Scientist: The target is a DUF4288 domain-containing protein from Rhizobiaceae: MQTAPTLTLYTYTTAANLGEARWNDRDRADQFFEDVESAKRDLLEVRDEIAEDDETGPTAICLERIETIPMTEAAILALLNDGVGAIVHRYEIIETIDVT

The starting nanobody, numbered sequentially along the chain, is: QVQLQESGGGLVQAGGSLRLSCAASERPVSHYDVGWFRQGPGKEREFAAAITGNGGSTYYADSVKGRFTISRDNDKNTVYLQMNSLKPDDTAVYYCAAGLPVLQKDIRNPSNVQYWGQGTQVTVSS

Predicted starting complex, target first:
């Protein structure tokens, strides 16, 4: 029986919000990308929208890579019912980009 | 920078319905948390409804639950507020509001709003 494929996906978040626990909340919708270039381009656009004089704003945004578990029917159900955290096999921060 | 334009306001009798539209330009509306705020005569601007970016979770103020429905049409790059069973107390200028989800700031708090529309007047007559 063939194993289902794993996926490599990219996202980003602020340095203060790092951690896989953020994906256990179904109401939390990070945007995911299939390649690092698309994720970084979007990250840089968001950085440019952040107000430079906001002392409460983030100081850095982290570019992240995740590798999923095999994307079986059960994995897809876990994603839909429990969120992204249920399908994450590996996680790493691949770049940190200063906001200031 | 996203730009927001409200439409759909007007005069309606109590018990009637209106649908407000918030058309976004320059950026996809689905990339933002979007909310509706309202400001009645002599009152402070208050939260009415919100929809989160990619997740699409919705939130409502207690005063409008069951009567108002927020929705998003990504193809038209527009967020809607369907207002049913309108009451005179719903009379207000309604403002569309947007914020970046990555900031993790609650869009229901007006201090966290990054972009405001110009507002559209809703008047509910008895």
């Amino acid at each position: 029986m063939q194993t289902a494929p794993t996926l490599t996906l990219y996202t980003y978040t602020t340095a203060a919000n790092l951690g896989e626990a953020r994906w256990n909340d179904r109401d939390r919708a990070d945007q995911f990308f299939e390649d690092v270039e698309s994720a970084k381009r979007d990250l840089l656009e968001v950085r440019d929208e952040i107000a430079e004089d906001d002392e409460t704003g983030p100081t850095a945004i982290c570019l992240e890579r995740i590798e999923t578990i095999p994307m079986t029917e059960a994995a897809i159900l876990a994603l839909l019912n429990d969120g992204v955290g249920a399908i994450v096999h590996r996680y790493e921060i691949i770049e940190t980009i200063d906001v200031t | 920078q996203v730009q927001l334009q409200e439409s759909g306001g007007g005069l309606v009798q109590a018990g009637g319905s209106l649908r407000l539209s918030c058309a976004a330009s320059e950026r996809p509306v689905s990339h933002y948390d979007v909310g509706w705020f309202r400001q009645g005569p002599g009152k402070e601007r208050e939260f009415a409804a919100a929809i989160t970016g990619n997740g699409g979770s919705t939130y409502y103020a207690d005063s409008v639950k069951g009567r108002f429905t927020i929705s998003r049409d990504n193809d038209k790059n527009t967020v809607y507020l369907q207002m049913n069973s309108l009451k005179p107390d719903d009379t207000a200028v309604y403002y569309c509001a947007a914020g970046l989800p990555v900031l993790q700031k609650d869009i229901r708090n007006p201090s966290n709003v990054q972009y405001w529309g110009q507002g559209t007047q809703v008047t509910v007559s008895s």

Colleague: All the structures and effects here are predicted by a model, and none has been checked by experiment.

Scientist: The first design is R27->Y/L103->D, in the binder's CDR1 and CDR3. What do the old residues touch, and what happens?

Colleague: The starting design has no reliable placement on the target, so neither has known partners. The pair is expected to reduce affinity, and the edited binder can't be placed either. It shifts toward negative charge, which may suit this acidic target poorly.

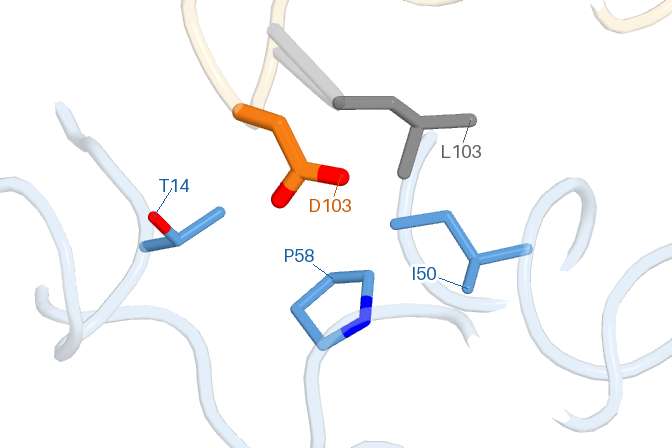
The binder's L103->D is shown with target T14, I50 and P58, with the old side chain in gray, the new one in orange and target residues in blue. Dashes in these pictures mark polar contacts in a single prediction; the text follows the consensus of the predictions, so the two can differ.

Scientist: What about L100->I/V102->Y, both in CDR3?

Colleague: The predicted effect is negative. One edit moves a branch point and the other adds a large ring, but the binding mode remains uncertain, so contacts offer no explanation.

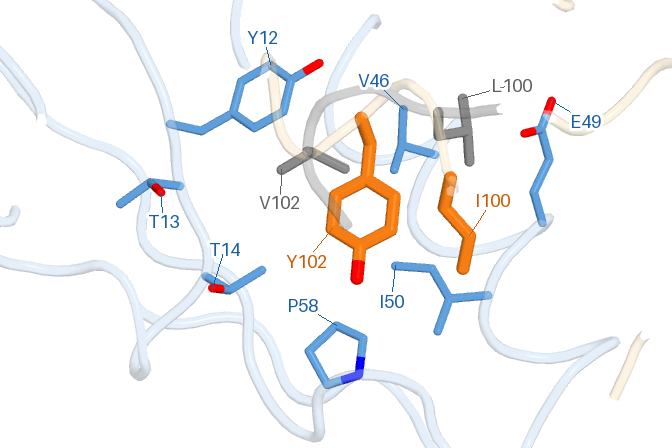
Binder edits V102->Y and L100->I appear with target Y12, T13, T14, V46, E49 and I50.

Scientist: Suppose we enlarge a CDR2 ring and trim a CDR3 leucine, with Y59->W/L100->A?

Colleague: That is expected to reduce affinity too. Alanine offers less hydrophobic surface than leucine, though without a dependable complex I can't separate its effect from the tryptophan's.

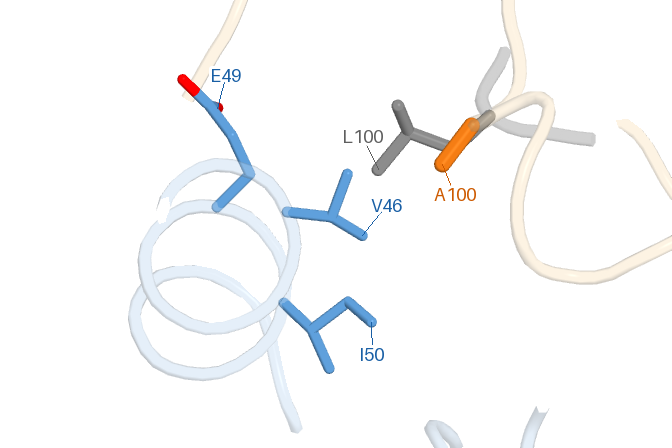
The binder's L100->A is drawn beside target V46, E49 and I50.

Scientist: How does L103->Y do by itself?

Colleague: Predicted affinity is about unchanged, so we keep the starting design. The tyrosine does get a defined position, lying against target I50 and P58 and hydrogen bonding to target D54. A ring tipped with a hydroxyl can serve both kinds of partner, yet here that brings no clear advantage.

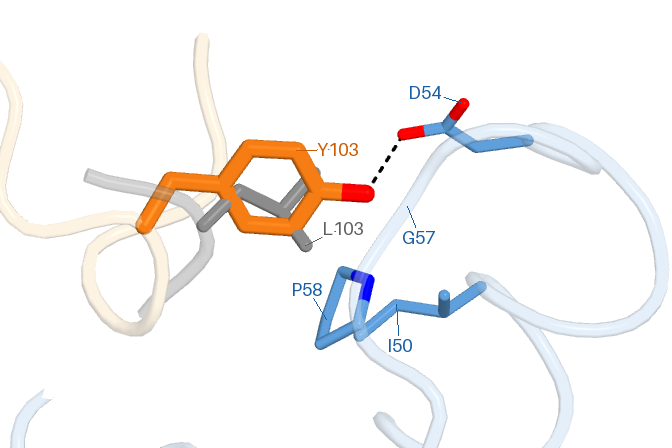
This view shows binder L103->Y with target I50, D54, G57 and P58.

Scientist: And G55->A/L100->H, in CDR2 and CDR3?

Colleague: The predicted effect is neutral. Alanine restricts the backbone and histidine adds polarity, but the binder still finds no definite position, and neither edit is kept.

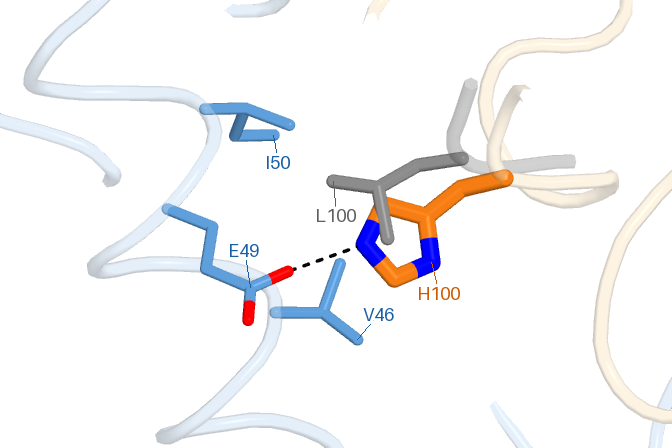
Target V46, E49 and I50 are shown around binder L100->H.

Scientist: What if CDR1 gains a phenylalanine and CDR3 an acid, through H31->F/L100->D?

Colleague: Affinity is expected to fall. I have no trustworthy contacts to read. Extra negative charge facing an acidic protein is one possible cause, and losing the histidine's polar ring is another.

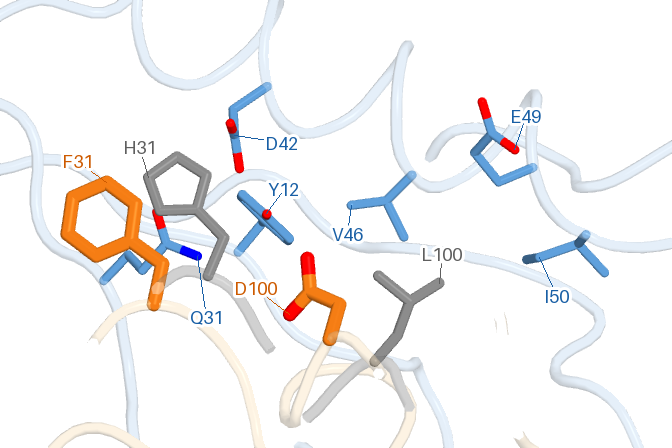
Binder edits L100->D and H31->F appear with target Y12, Q31, D42, V46, E49 and I50.

Scientist: Now pair that CDR3 tyrosine with a CDR1 edit: Y32->F/L103->Y.

Colleague: Here the predicted effect is negative, and the placement is uncertain. Since L103->Y alone is neutral, suspicion falls on Y32->F. That edit removes only a hydroxyl, which suggests the hydroxyl matters, at least in this combination.

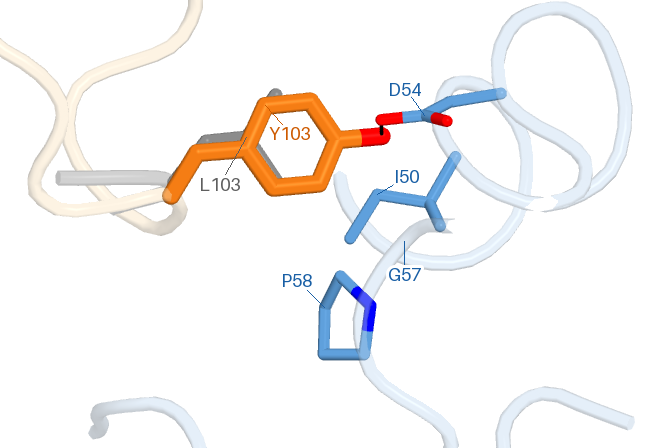
The binder's L103->Y is pictured with target I50, D54, G57 and P58.

Scientist: What does L100->I do alone?

Colleague: It is expected to leave affinity much as it is, with the complex still unresolved. That points to V102->Y as the likelier liability in the earlier pair, perhaps because of its bulk.

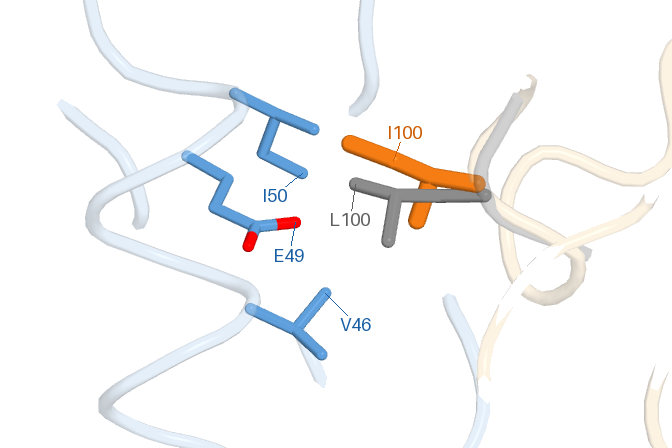
Binder L100->I is displayed next to target V46, E49 and I50.

Scientist: We still have the starting design, then. How about V102->L/Q104->Y in CDR3?

Colleague: Together they are expected to reduce affinity. Both side chains grow, but no credible arrangement emerges to show whether crowding is responsible.

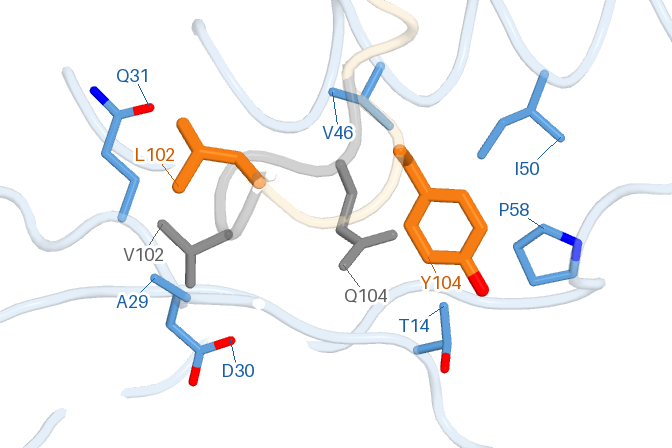
Binder edits Q104->Y and V102->L appear with target T14, A29, D30, Q31, V46, I50 and P58, with the old binder superimposed on the new pose.

Scientist: What about replacing the CDR3 proline, P101->F?

Colleague: The proline has no established partners. The predicted effect is strongly positive, and this becomes the best design so far. The binder now takes a defined position, with its F101 resting against R28 and D30 in a target loop. A flat aromatic ring suits the long arginine side chain, and removing proline also frees the backbone. Either could help CDR3 settle.

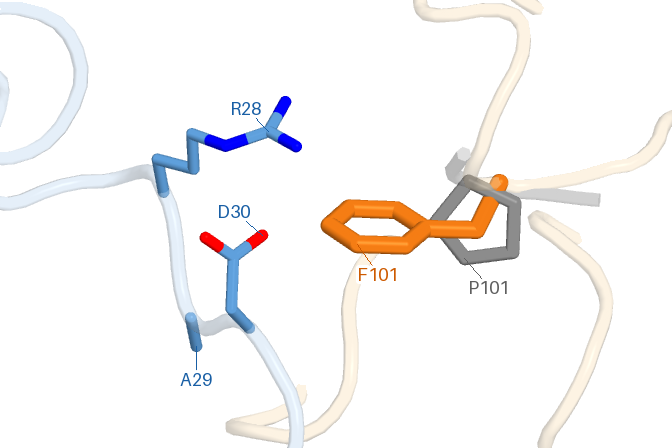
The binder's P101->F is shown against target R28, A29 and D30.

Scientist: Keeping that as the base, consider G53->I/F101->I. Binder G53, in CDR2, only grazes target A29, while F101 has the contacts you just described.

Colleague: This design is expected to reduce affinity. Binder I53 reaches target A29 and Q31, and binder I101 meets A29 in place of R28 and D30. Elsewhere, binder R27 loses its salt bridge to target E49, and binder N54 and S57 lose hydrogen bonds to the target backbone at A29 and D27, respectively. The branched side chains may displace the loops enough to spoil those polar contacts.

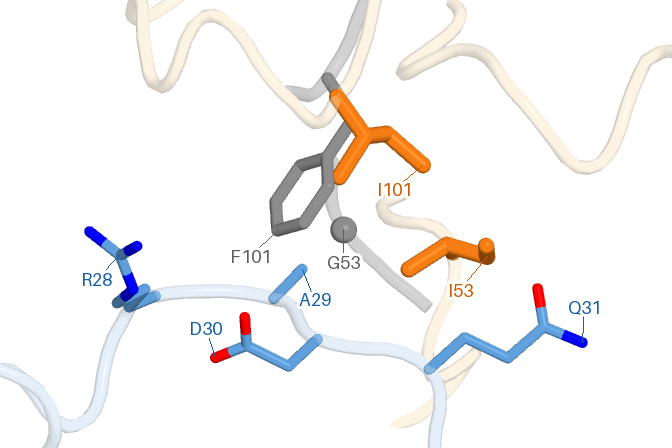
Binder edits F101->I and G53->I appear with target R28, A29, D30 and Q31.

Scientist: And Y32->T/F101->L? Binder Y32 leans on target E49 and hydrogen bonds to it, and binder F101 covers target R28 and D30.

Colleague: A large drop in affinity is predicted, and the binder no longer has a dependable position. Threonine probably can't reach as far as tyrosine, and leucine lacks a flat face. Both rings go at once, so I can't apportion the loss.

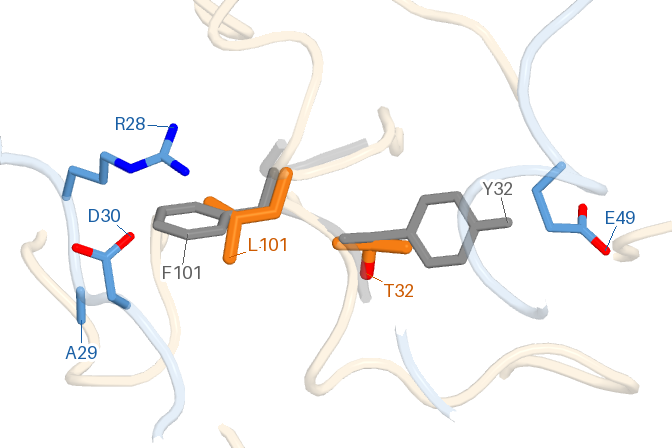
Target R28, A29, D30 and E49 are drawn with binder edits F101->L and Y32->T.

Scientist: Next is P28->K/Y115->F. Binder P28, in CDR1, just brushes target E45, and binder Y115, in CDR3, lightly touches target E49 and D53.

Colleague: The pair is expected to enhance affinity, and both edits carry forward. Binder K28 forms a salt bridge with target E45, while F115 keeps only a faint contact with target E49. Binder N54 also comes against target D30, although binder R27 gives up its salt bridge to target E52. A lysine facing an acidic helix is a plausible source of the gain, but neither edit is seen alone.

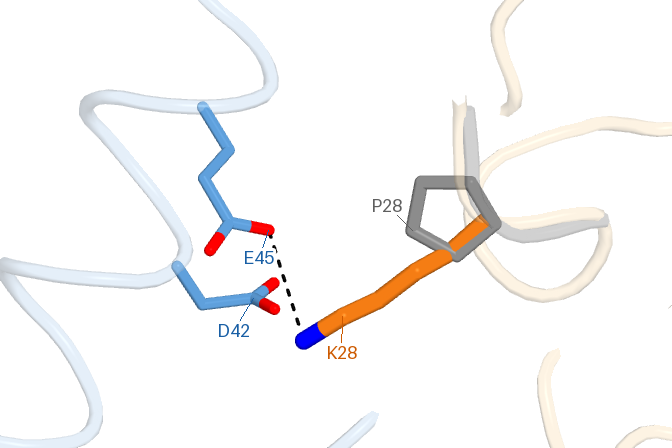
The binder's P28->K is shown with target D42 and E45.

Scientist: What about L100->D/V102->N? Binder L100 lies along target E49 and I50, and binder V102 nestles among target Y12, T13, T14 and V46.

Colleague: The predicted effect is strongly negative, and the placement becomes unreliable. Aspartate would put negative charge near target E49, and asparagine would put a polar amide in a partly hydrophobic site between strand and helix. Either mismatch could unseat CDR3.

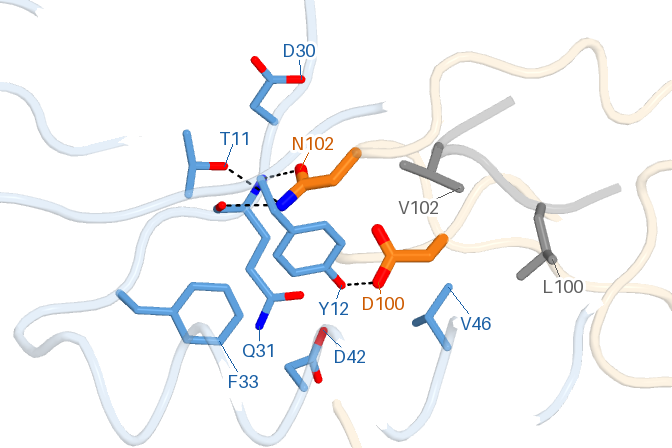
Binder edits V102->N and L100->D appear with target T11, Y12, D30, Q31, F33, D42 and V46.

Scientist: How does Y32->H/N54->T compare? Binder Y32 has its hydrogen bond and packing with target E49. Binder N54, in CDR2, sits against target A29, D30 and Q31 and makes a backbone-to-backbone hydrogen bond with A29.

Colleague: Expect reduced affinity. Binder T54 keeps that backbone bond, adds another to the backbone of target A29 and still meets Q31, but packs less widely. Binder H32 scarcely reaches target E49, and binder F101 slips off target D30. Losing the tyrosine's hydrogen bond would fit the other designs edited at position 32, although each includes a second edit.

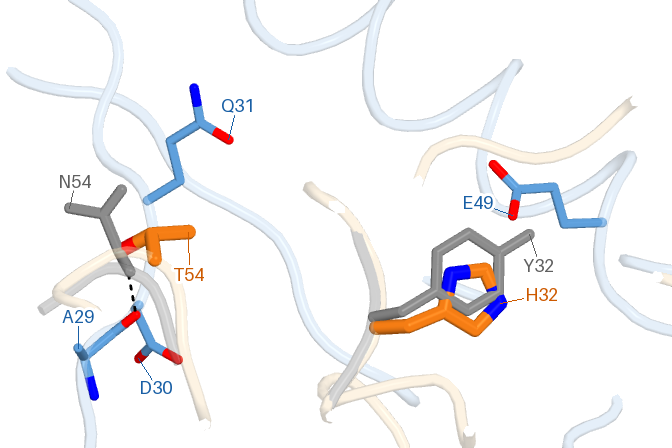
Binder edits N54->T and Y32->H are pictured with target A29, D30, Q31 and E49.

Scientist: Back in CDR3, what about G99->V/Q104->N? Binder G99 has no consistent target partner. Binder Q104 contacts target N17 and R28, with a hydrogen bond to R28.

Colleague: The predicted effect is positive, making this the best design so far. Binder V99 has no steady partner either, and the shorter N104 keeps the contact with target N17 and the bond to R28. The gains lie elsewhere: binder R27 regains its salt bridge with target E52, the backbone of binder Q1 hydrogen bonds to that same glutamate, and binder Q114 bonds to target D53. Valine may stiffen the loop, or the shorter amide may adjust its seating. Local contacts don't settle which.

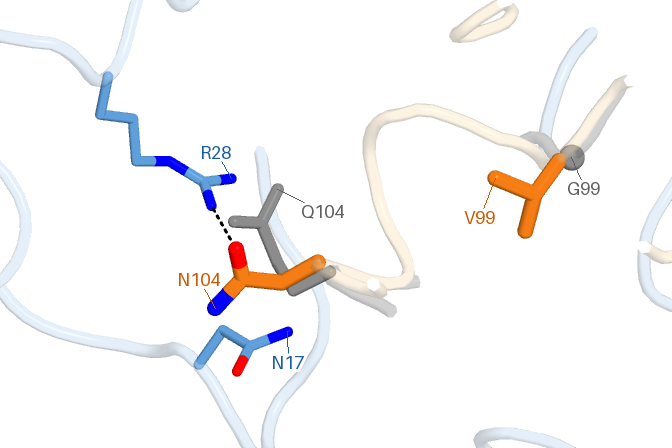
Binder edits Q104->N and G99->V are shown with target N17 and R28.

Scientist: With those kept, what does L100->I/N104->H do? Binder L100 now rests on target E49, and binder N104 meets target N17 and bonds to R28.

Colleague: It is expected to reduce affinity sharply. Binder I100 still contacts target E49, and H104 still meets target N17, but the bond to R28 disappears. Binder N54 loses its hold on target A29, and binder H31 leaves target E45. New contacts, including binder H31 with target E49 and binder F101 with target Y12, evidently don't compensate. I suspect the histidine, though isoleucine's earlier neutral result comes from a binder with no settled position.

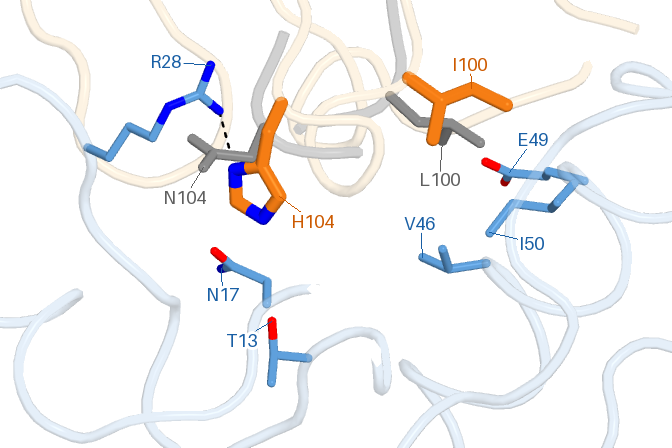
Binder edits N104->H and L100->I appear with target T13, N17, R28, V46, E49 and I50.

Scientist: And G53->N/N104->D? Binder G53 skims target A29, and binder N104 has those same partners, target N17 and R28.

Colleague: Again the predicted effect is strongly negative. Binder N53 only skims target A29 as well. One might expect aspartate to pair with arginine, but binder D104 hardly touches target N17 or R28. Binder F101 trades target R28 for Y12, and binder N54 loses its backbone bond to target A29 and its contact with Q31. The grip on that target loop seems to loosen, whether from the added charge or from replacing the glycine.

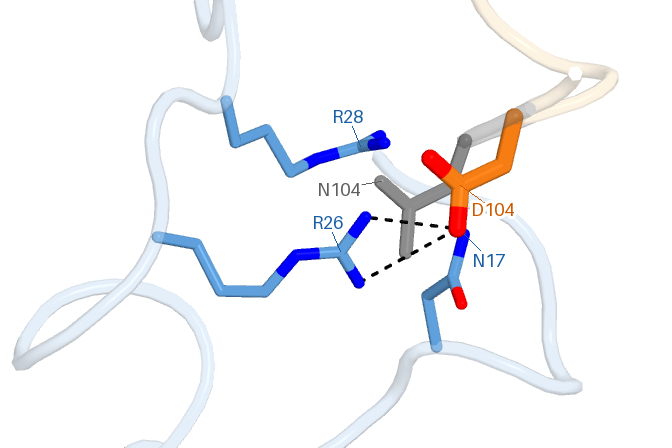
The binder's N104->D is drawn with target N17, R26 and R28.

Scientist: What about R27->N/L103->T? Binder R27 lies against target E49 and forms salt bridges with E49 and E52, while binder L103 leans on target P58.

Colleague: Affinity is expected to decrease. Binder N27 still touches target E49 but can't form salt bridges, and T103 barely reaches target P58. Binder K28 picks up a salt bridge with target D42, yet binder Q1, Q114 and F115 lose their respective contacts with target E52, D53 and E49. Less positive charge and less hydrophobic reach could both contribute.

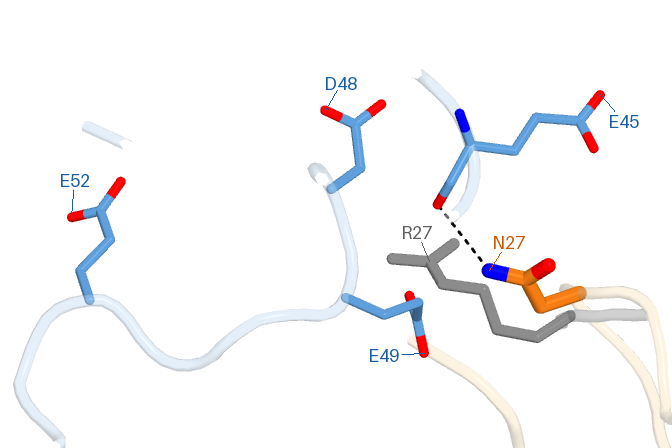
Binder R27->N is shown beside target E45, D48, E49 and E52.

Scientist: Which design comes out best overall?

Colleague: The one carrying P28->K/G99->V/P101->F/Q104->N/Y115->F. It is expected to enhance affinity greatly over the start, and its modelled interface is well defined. Its sequence is: QVQLQESGGGLVQAGGSLRLSCAASERKVSHYDVGWFRQGPGKEREFAAAITGNGGSTYYADSVKGRFTISRDNDKNTVYLQMNSLKPDDTAVYYCAAVLFVLNKDIRNPSNVQFWGQGTQVTVSS

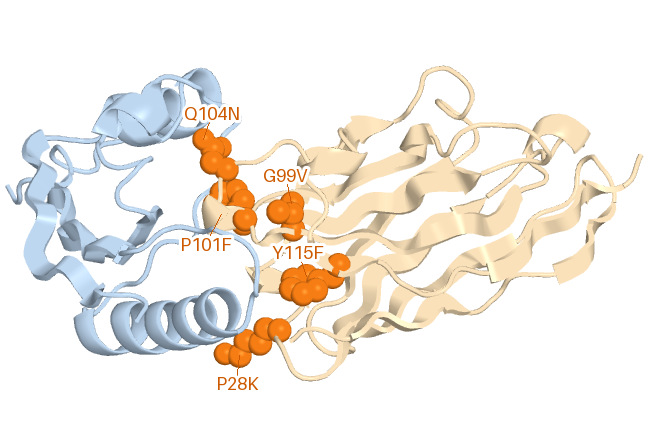
The whole final complex has the target in pale blue, the binder in pale orange and the side chains that differ from the start as orange spheres.

Scientist: So what does this target want from a binder?

Colleague: Along its acidic helix, the predictions favor positive charge and hydrogen bond donors. Binder R27 pairs with target E49 and E52, binder K28 with target E45, binder H31 with target D42, and the tyrosine at binder 32 with target E49.

At the target loops, they favor an aromatic ring at binder 101 against target R28 and D30, the clearest single gain. They also favor a short neutral amide at binder 104 for target N17 and R28, and a CDR2 that lets binder N54 bond to the backbone of target A29. The rest of the CDR3 contact suits nonpolar side chains: a compact valine at binder 102 against target Y12, T13, T14 and V46, with leucines at binder 100 and 103 against target E49 and P58.

The predictions argue against adding acids to CDR3, enlarging binder G53 or V102, replacing binder Y32 or F101, and removing the charge at binder 27. Those cautions come from paired edits, so each is less certain than the predicted benefit of phenylalanine at 101.